The target is an acylphosphatase-like domain-containing protein from Lentimicrobium sp.

Target sequence: MNVRSEIRFSRVKHADGFGFNCMKTAYTLDVKGRLDCYPEGDNQIIAEADENNLNAFIAWIKDNIDDDSQLTCYNSLNYSGVYKEFDIFLHASIPL

Starting minibinder sequence: SIDELRKMFDDVQTVRADGVLEVILSRKFRKKDLNDVVIQRTIDRVKEILLSLSSDGTIEVDIFVMPAASDPDGNYVTLFINAIPNV

Co-folded model of the target and the binder:
């Protein structure tokens, strides 16, 4: 069953390949959506996939963020199906 | 320069934080045009362009290749490159 999740977390470390590995993992698991990296280290992912694959993707994210980071997952109101790939978006220069 | 990368690739994204630079590159190829020789030459050229940004001459590189998005005939692939010069 195709599901949608919005995933939010903060990362202290930047420019370390996390986004690239996130994209690689999403493609491997057939997860569609986007990663948005915001200033001050905020990260937001919209992810749409089969439920089992989405759960595996979330587990990967948990294993690859800082141990003390809080990860928040929100169920979307609706699976949209508008994403045909998983993209990375880097918003403005990251301060500090 | 980064402008040289923009001539070689369909997409170039950079992030710089705390003295570290990460460069994410992608380019669509016909399947018949991409092989190990082309991949290695592309990586070597990326390293040459980014070498002046490395403090010790090292650049971490990772790649992957997947079917191109919105390609119903399956004739194209996208090469993704992640490059992190040690700054």
């Amino acid at each position: 069953m195709n599901v949608r999740s919005e995933i939010r977390f903060s990362r202290v470390k930047h420019a370390d390949g996390f986004g690239f590995n996130c994209m690689k993992t999403a493609y491997t698991l057939d997860v569609k959506g986007r990663l948005d990296c915001y200033p001050e280290g905020d990260n937001q992912i919209i992810a749409e996939a089969d439920e089992n694959n989405l759960n595996a993707f979330i587990a990967w994210i948990k294993d690859n963020i800082d141990d003390d980071s809080q990860l928040t997952c929100y169920n979307s109101l609706n699976y949209s199906g508008v994403y045909k790939e998983f993209d990375i978006f880097l918003h403005a220069s990251i301060p500090l | 320069s980064i402008d040289e990368l923009r001539k070689m690739f369909d997409d170039v994204q950079t992030v710089r934080a705390d003295g570290v630079l990460e460069v994410i590159l992608s380019r669509k190829f016909r399947k018949k045009d991409l092989n190990d020789v082309v991949i290695q030459r592309t990586i070597d050229r990326v390293k040459e362009i980014l070498l002046s940004l490395s403090s010790d001459g090292t650049i971490e590189v990772d790649i992957f290749v997947m079917p191109a998005a919105s390609d119903p005939d399956g004739n194209y692939v996208t090469l993704f490159i992640n490059a992190i010069p040690n700054v």

The structures and binding effects described here, however plausible, are computed rather than measured.

## Design 1

If the starting binder, the first working design, acquires E22R/D62Y, which way does binding move?

Result: Sharply downward, the prediction says. Binder E22 originally touches target A15 and hydrogen-bonds to the G17 backbone, while binder D62 lies against target F20 and forms a salt bridge with K24. The mutant cannot be placed reliably on the target. Replacing both acids with bulkier side chains probably disrupts these polar links, though the two effects cannot be separated.

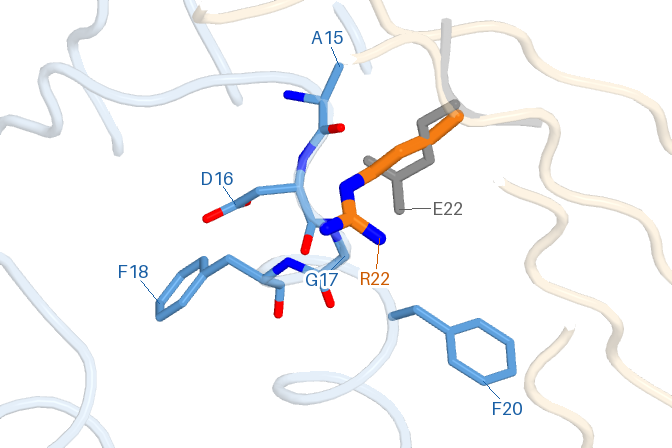
E22R overlaid on the earlier pose near target A15 and G17, with the old side chain gray, the new one orange and target residues blue. Dashes in these pictures mark polar contacts in a single prediction; the discussion ignores those that don't recur across predictions.

## Design 2

Would you expect F80D/N82V to help the binder engage the target?

Result: No, it should hinder engagement severely. In the working design, both strand 4 residues rest on target F20, and binder F80 also meets target M23. No dependable bound arrangement emerges for the mutant. Putting a charge against this hydrophobic helix face is a plausible cause, but N82V may contribute.

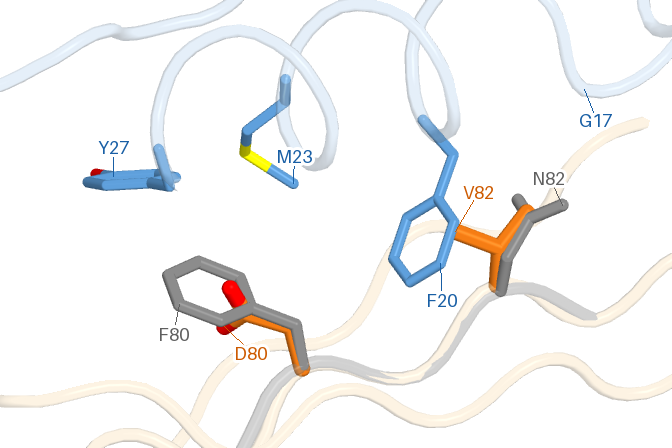
F80D/N82V overlaid on the earlier pose near target F20, M23 and Y27.

## Design 3

Is D62N affinity-enhancing, affinity-reducing or affinity-neutral?

Result: Affinity-reducing, as modelled. Asparagine keeps this strand 3 position against target F20 but loses the salt bridge to target K24. A new contact between binder I24 and target I88 does not compensate. Since asparagine and aspartate are similar in size, the negative charge seems to be what matters.

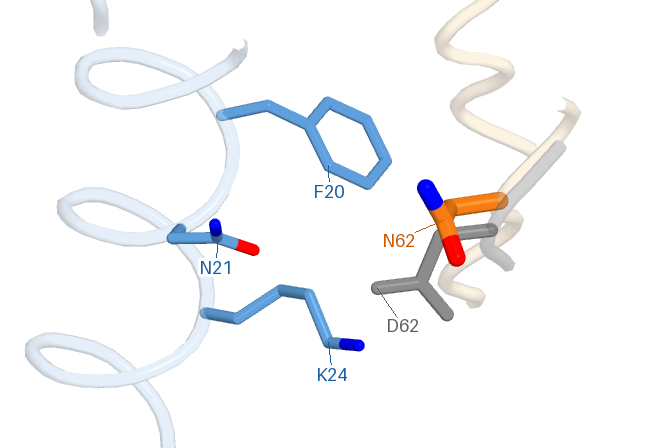
D62N beside target F20, N21 and K24.

## Design 4

Suppose the working design acquires Q13I. Where does binding go?

Result: Downward, according to the prediction. Binder Q13, on strand 1, hydrogen-bonds to the backbone of target I88 and leans on L90. Isoleucine retains the L90 contact, but its hydrocarbon side chain cannot make the hydrogen bond, which probably explains the loss.

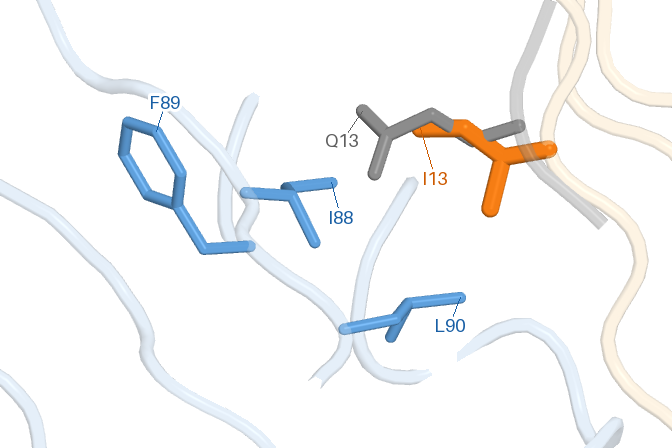
Q13I beside target I88, F89 and L90.

## Design 5

Should F64Y/M66Y help the binder engage the target?

Result: No, a large loss is predicted. On strand 3, binder F64 nestles among target F20, M23, K24 and Y27, and binder M66 also meets Y27. The double mutant has no trustworthy placement. A buried hydroxyl at 64 or a rigid ring at 66 might fit poorly against the helix, but neither is tested alone.

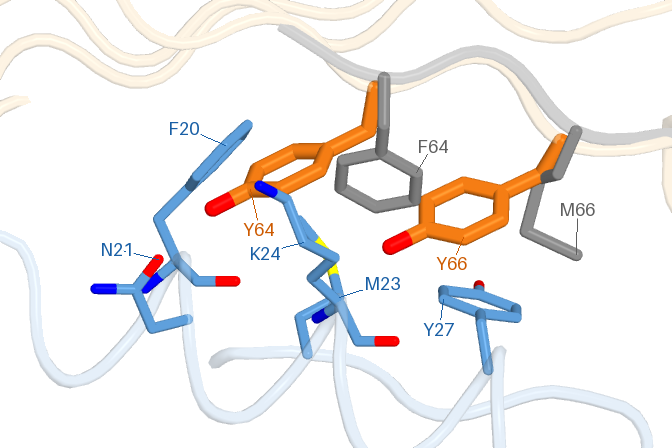
F64Y/M66Y overlaid on the earlier pose near target F20, M23, K24 and Y27.

## Design 6

How would you categorise Q13S/V20L: affinity-enhancing, affinity-reducing or affinity-neutral?

Result: Predicted to be affinity-reducing. Binder S13 loses the hydrogen bond to target I88 and only grazes L90. On strand 2, binder L20 makes less contact with target A15 than valine does, and binder A69 loses its hold on target E85. Serine is probably too short to replace glutamine, and leucine may be the wrong shape, though their shares are unknown.

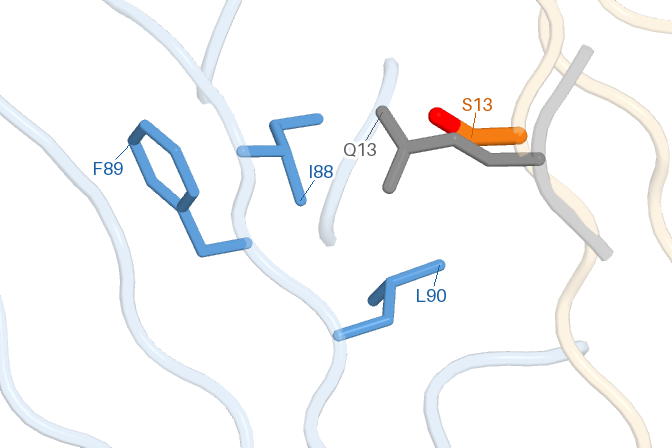
Q13S beside target I88, F89 and L90.

## Design 7

With E22D in the working design, in which direction would binding move?

Result: It is expected to fall. Aspartate on strand 2 loses the hydrogen bond to the target G17 backbone and merely brushes A15, D16 and L90. Binder A17 also loses contact with target H14. The charge is unchanged, so glutamate's extra reach appears important for holding this target loop.

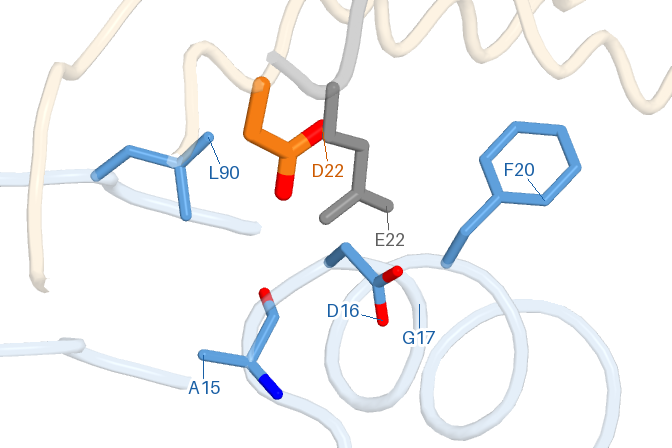
E22D beside target A15, D16, G17 and L90.

## Design 8

Would you expect M66V to improve engagement?

Result: Yes, it is predicted to help. Valine on strand 3 maintains methionine's contact with target Y27, and binder F80 now reaches that tyrosine too. A compact, beta-branched side chain suits a strand and may leave room for the aromatic rings to meet. M66V joins the working design.

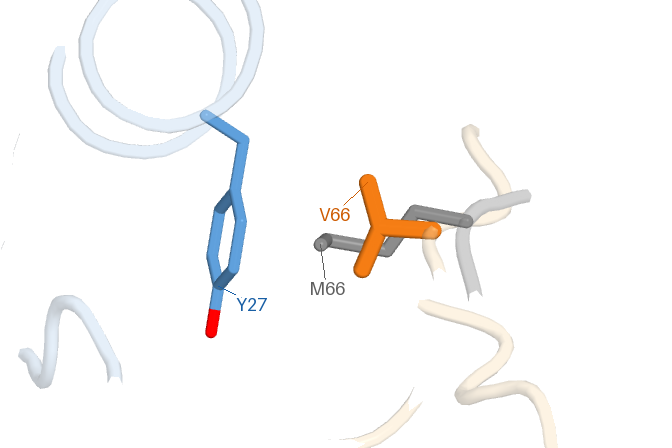
M66V beside target Y27.

## Design 9

If the working design now acquires R16V/E22H, what happens to binding?

Result: Predicted binding drops steeply. Beforehand, binder R16 on strand 1 lies against target L96, and binder E22 holds target A15 and the G17 backbone. Afterwards, the binder's position is too uncertain to assign contacts. The sensitivity to E22D makes E22H a suspect, without clearing R16V.

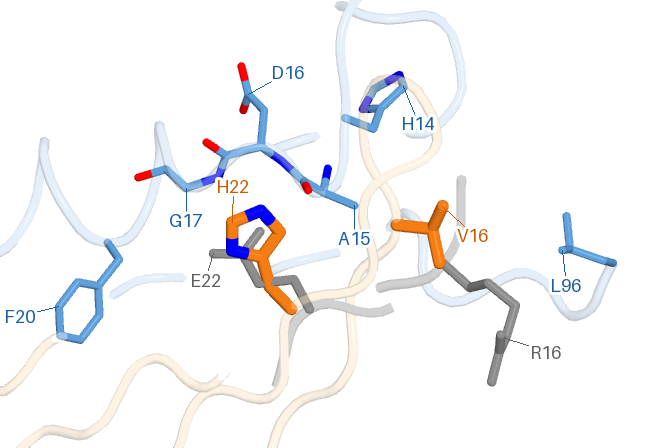
R16V/E22H overlaid on the earlier pose near target A15, G17 and L96.

## Design 10

Is A17S likely to help the binder engage the target?

Result: No, modelled engagement is about the same. Alanine and serine at this strand 1 position both sit against target H14. The added hydroxyl seems to be tolerated without finding a new partner, and the mutation is not carried forward here.

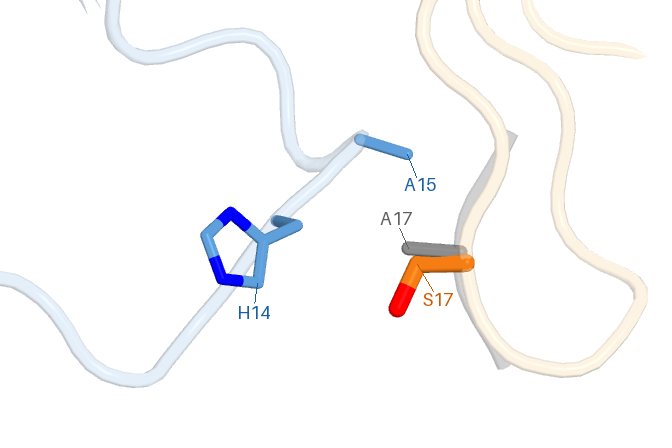
A17S beside target H14 and A15.

## Design 11

Does F64V enhance affinity, reduce it or leave it alone?

Result: It reduces predicted affinity. Valine still touches target F20 and K24 but no longer reaches M23 or Y27. Although valine serves well at binder position 66, it appears too short at 64 to span this stretch of the target helix.

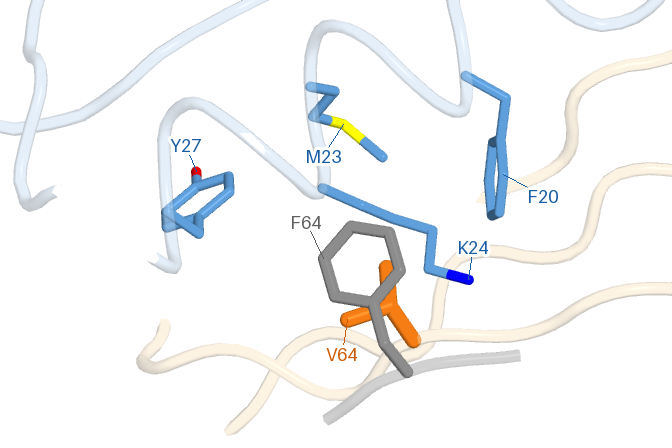
F64V beside target F20, M23, K24 and Y27.

## Design 12

Imagine adding A17P/S70D to the working design. Which way would binding shift?

Result: Far downward, by prediction. Binder A17 normally contacts target H14, while S70, in a binder loop, skims target K84. The mutant yields no reliable complex. Proline may distort strand 1 and removes a backbone hydrogen-bond donor, but an effect of the new loop charge cannot be excluded.

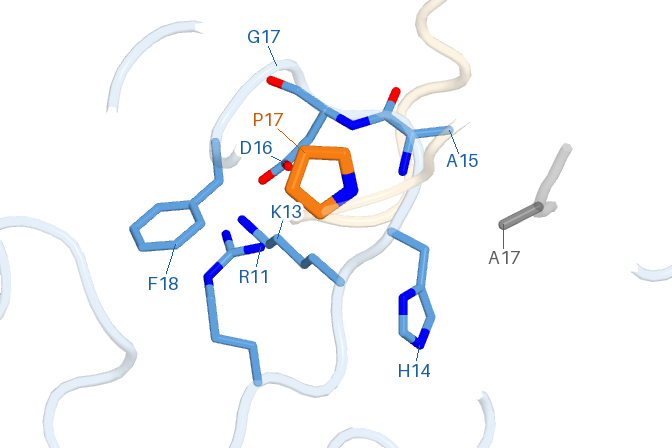
A17P overlaid on the earlier pose near target K13, H14 and A15.

## Design 13

Would E22Q help this binder engage the target?

Result: No, it is expected to hinder engagement greatly. Glutamine hydrogen-bonds to the backbone of target D16 instead of G17. Binder T14 gains a backbone hydrogen bond to target S93, but binder V15 and V20 lose target A15, and binder A17 loses target H14. Together with E22D, this suggests that seating the loop takes both glutamate's length and its carboxylate.

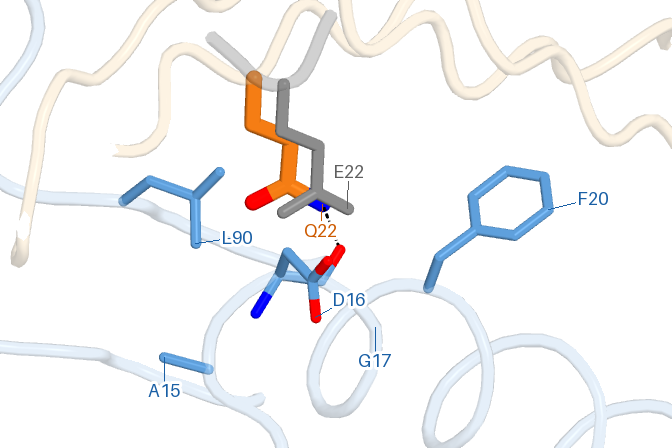
E22Q beside target A15, D16 and G17.

## Design 14

Which category fits S70K/F80V: affinity-enhancing, affinity-reducing or affinity-neutral?

Result: Strongly affinity-reducing, as computed. In the working design, binder F80 contacts target F20, M23 and Y27, whereas binder S70 hardly meets target K84. No convincing docking remains after mutation. Losing the ring is a likely cause, consistent with Design 2, but F80 is never changed alone, and the new lysine could also repel target K84.

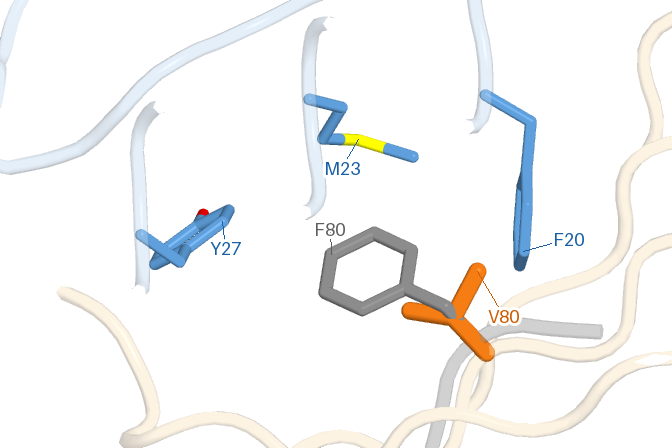
F80V overlaid on the earlier pose near target F20, M23 and Y27.

## Design 15

If the working design takes on D11R/I24V, where does binding move?

Result: Upward, the prediction says. Binder D11 on strand 1 has no consistent partner, whereas arginine hydrogen-bonds to the target I88 backbone and lies along F89. On strand 2, binder V24 keeps isoleucine's contact with target F20 and adds L90. Arginine's reach and valine's compact shape may both improve the fit to this target strand, so neither gets sole credit. Both are carried forward.

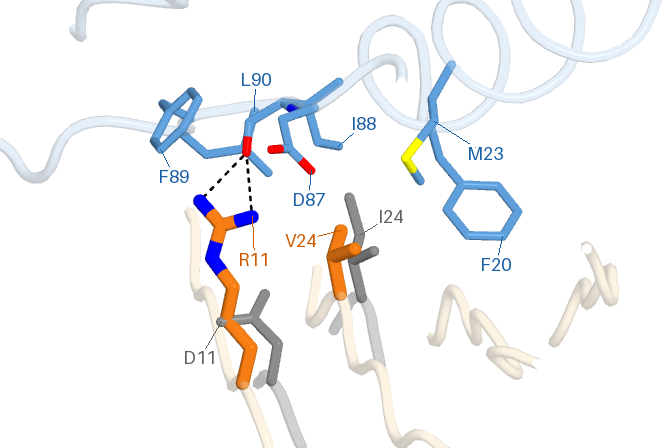
D11R/I24V beside target F20, I88, F89 and L90.

## Design 16

Do you expect F64L to aid engagement?

Result: No, predicted engagement is essentially unaffected. Leucine preserves the contacts with target F20, M23, K24 and Y27, although binder Q13 stops resting on target L90. Set beside F64V, this suggests that position 64 needs hydrophobic reach more than aromaticity. The working design keeps F64.

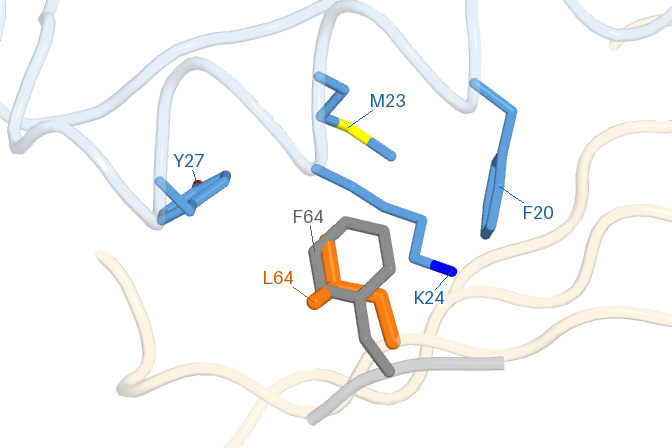
F64L beside target F20, M23, K24 and Y27.

## Design 17

Would you class A17S/I63S as affinity-enhancing, affinity-reducing or affinity-neutral?

Result: Affinity-enhancing, as modelled. Binder S17 meets target H14 just as alanine does. On strand 3, binder I63 has only glancing contact with target F20 and K24, and serine just brushes F20. A17S alone is neutral in an earlier background, which points tentatively to I63S or the combination, but these contacts do not explain the gain. Both mutations are kept.

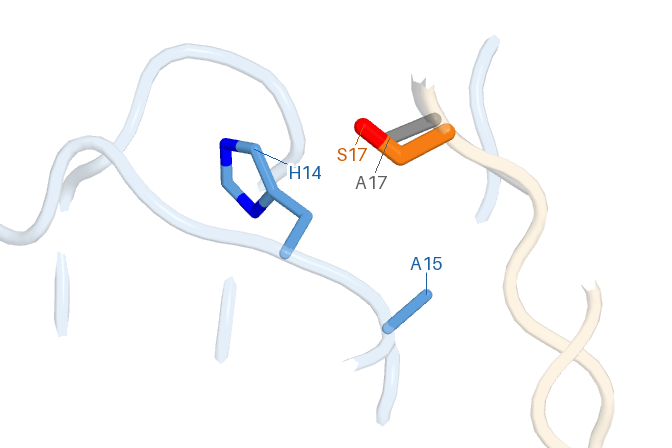
A17S beside target H14 and A15.

## What this target wants from a binder

Design 17 is the best overall. It carries D11R/A17S/I24V/I63S/M66V and is predicted to bind far better than the starting design.

Final sequence: SIDELRKMFDRVQTVRSDGVLEVVLSRKFRKKDLNDVVIQRTIDRVKEILLSLSSDGTIEVDSFVVPAASDPDGNYVTLFINAIPNV

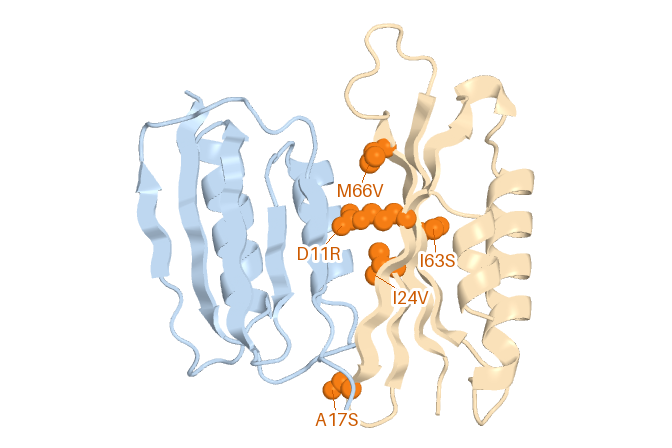
The final complex, with the target pale blue, the binder pale orange and side chains that differ from the start shown as orange spheres.

Against the target helix bearing F20, M23, K24 and Y27, the predictions favor a hydrophobic surface with an acid beside it. On the binder, that means phenylalanine or leucine at 64, compact valine at 66, probably phenylalanine at 80, and aspartate at 62 to pair with target K24.

At the target loop from H14 to G17, they favor binder E22, whose length and charge both seem necessary for the backbone hydrogen bond. Binder V15 and V20 support it by contacting target A15, and either alanine or serine fits at binder position 17.

Along the target strand from D87 to L90, they favor long polar side chains that can reach the backbone. In the final model, binder R11 hydrogen-bonds to target I88, lies against F89 and forms a salt bridge with D87. Binder Q13 hydrogen-bonds to the backbone of target I88 and L90, while binder V24 links this region to the helix by touching target F20, I88 and L90.

The predictions argue against shortening or neutralising binder E22, removing the charge at 62, giving up the hydrogen bond at 13, or shrinking 64 to valine. Replacing binder F80, placing proline at 17 and installing tyrosines at 64 and 66 also look risky, although that evidence comes only from paired mutations.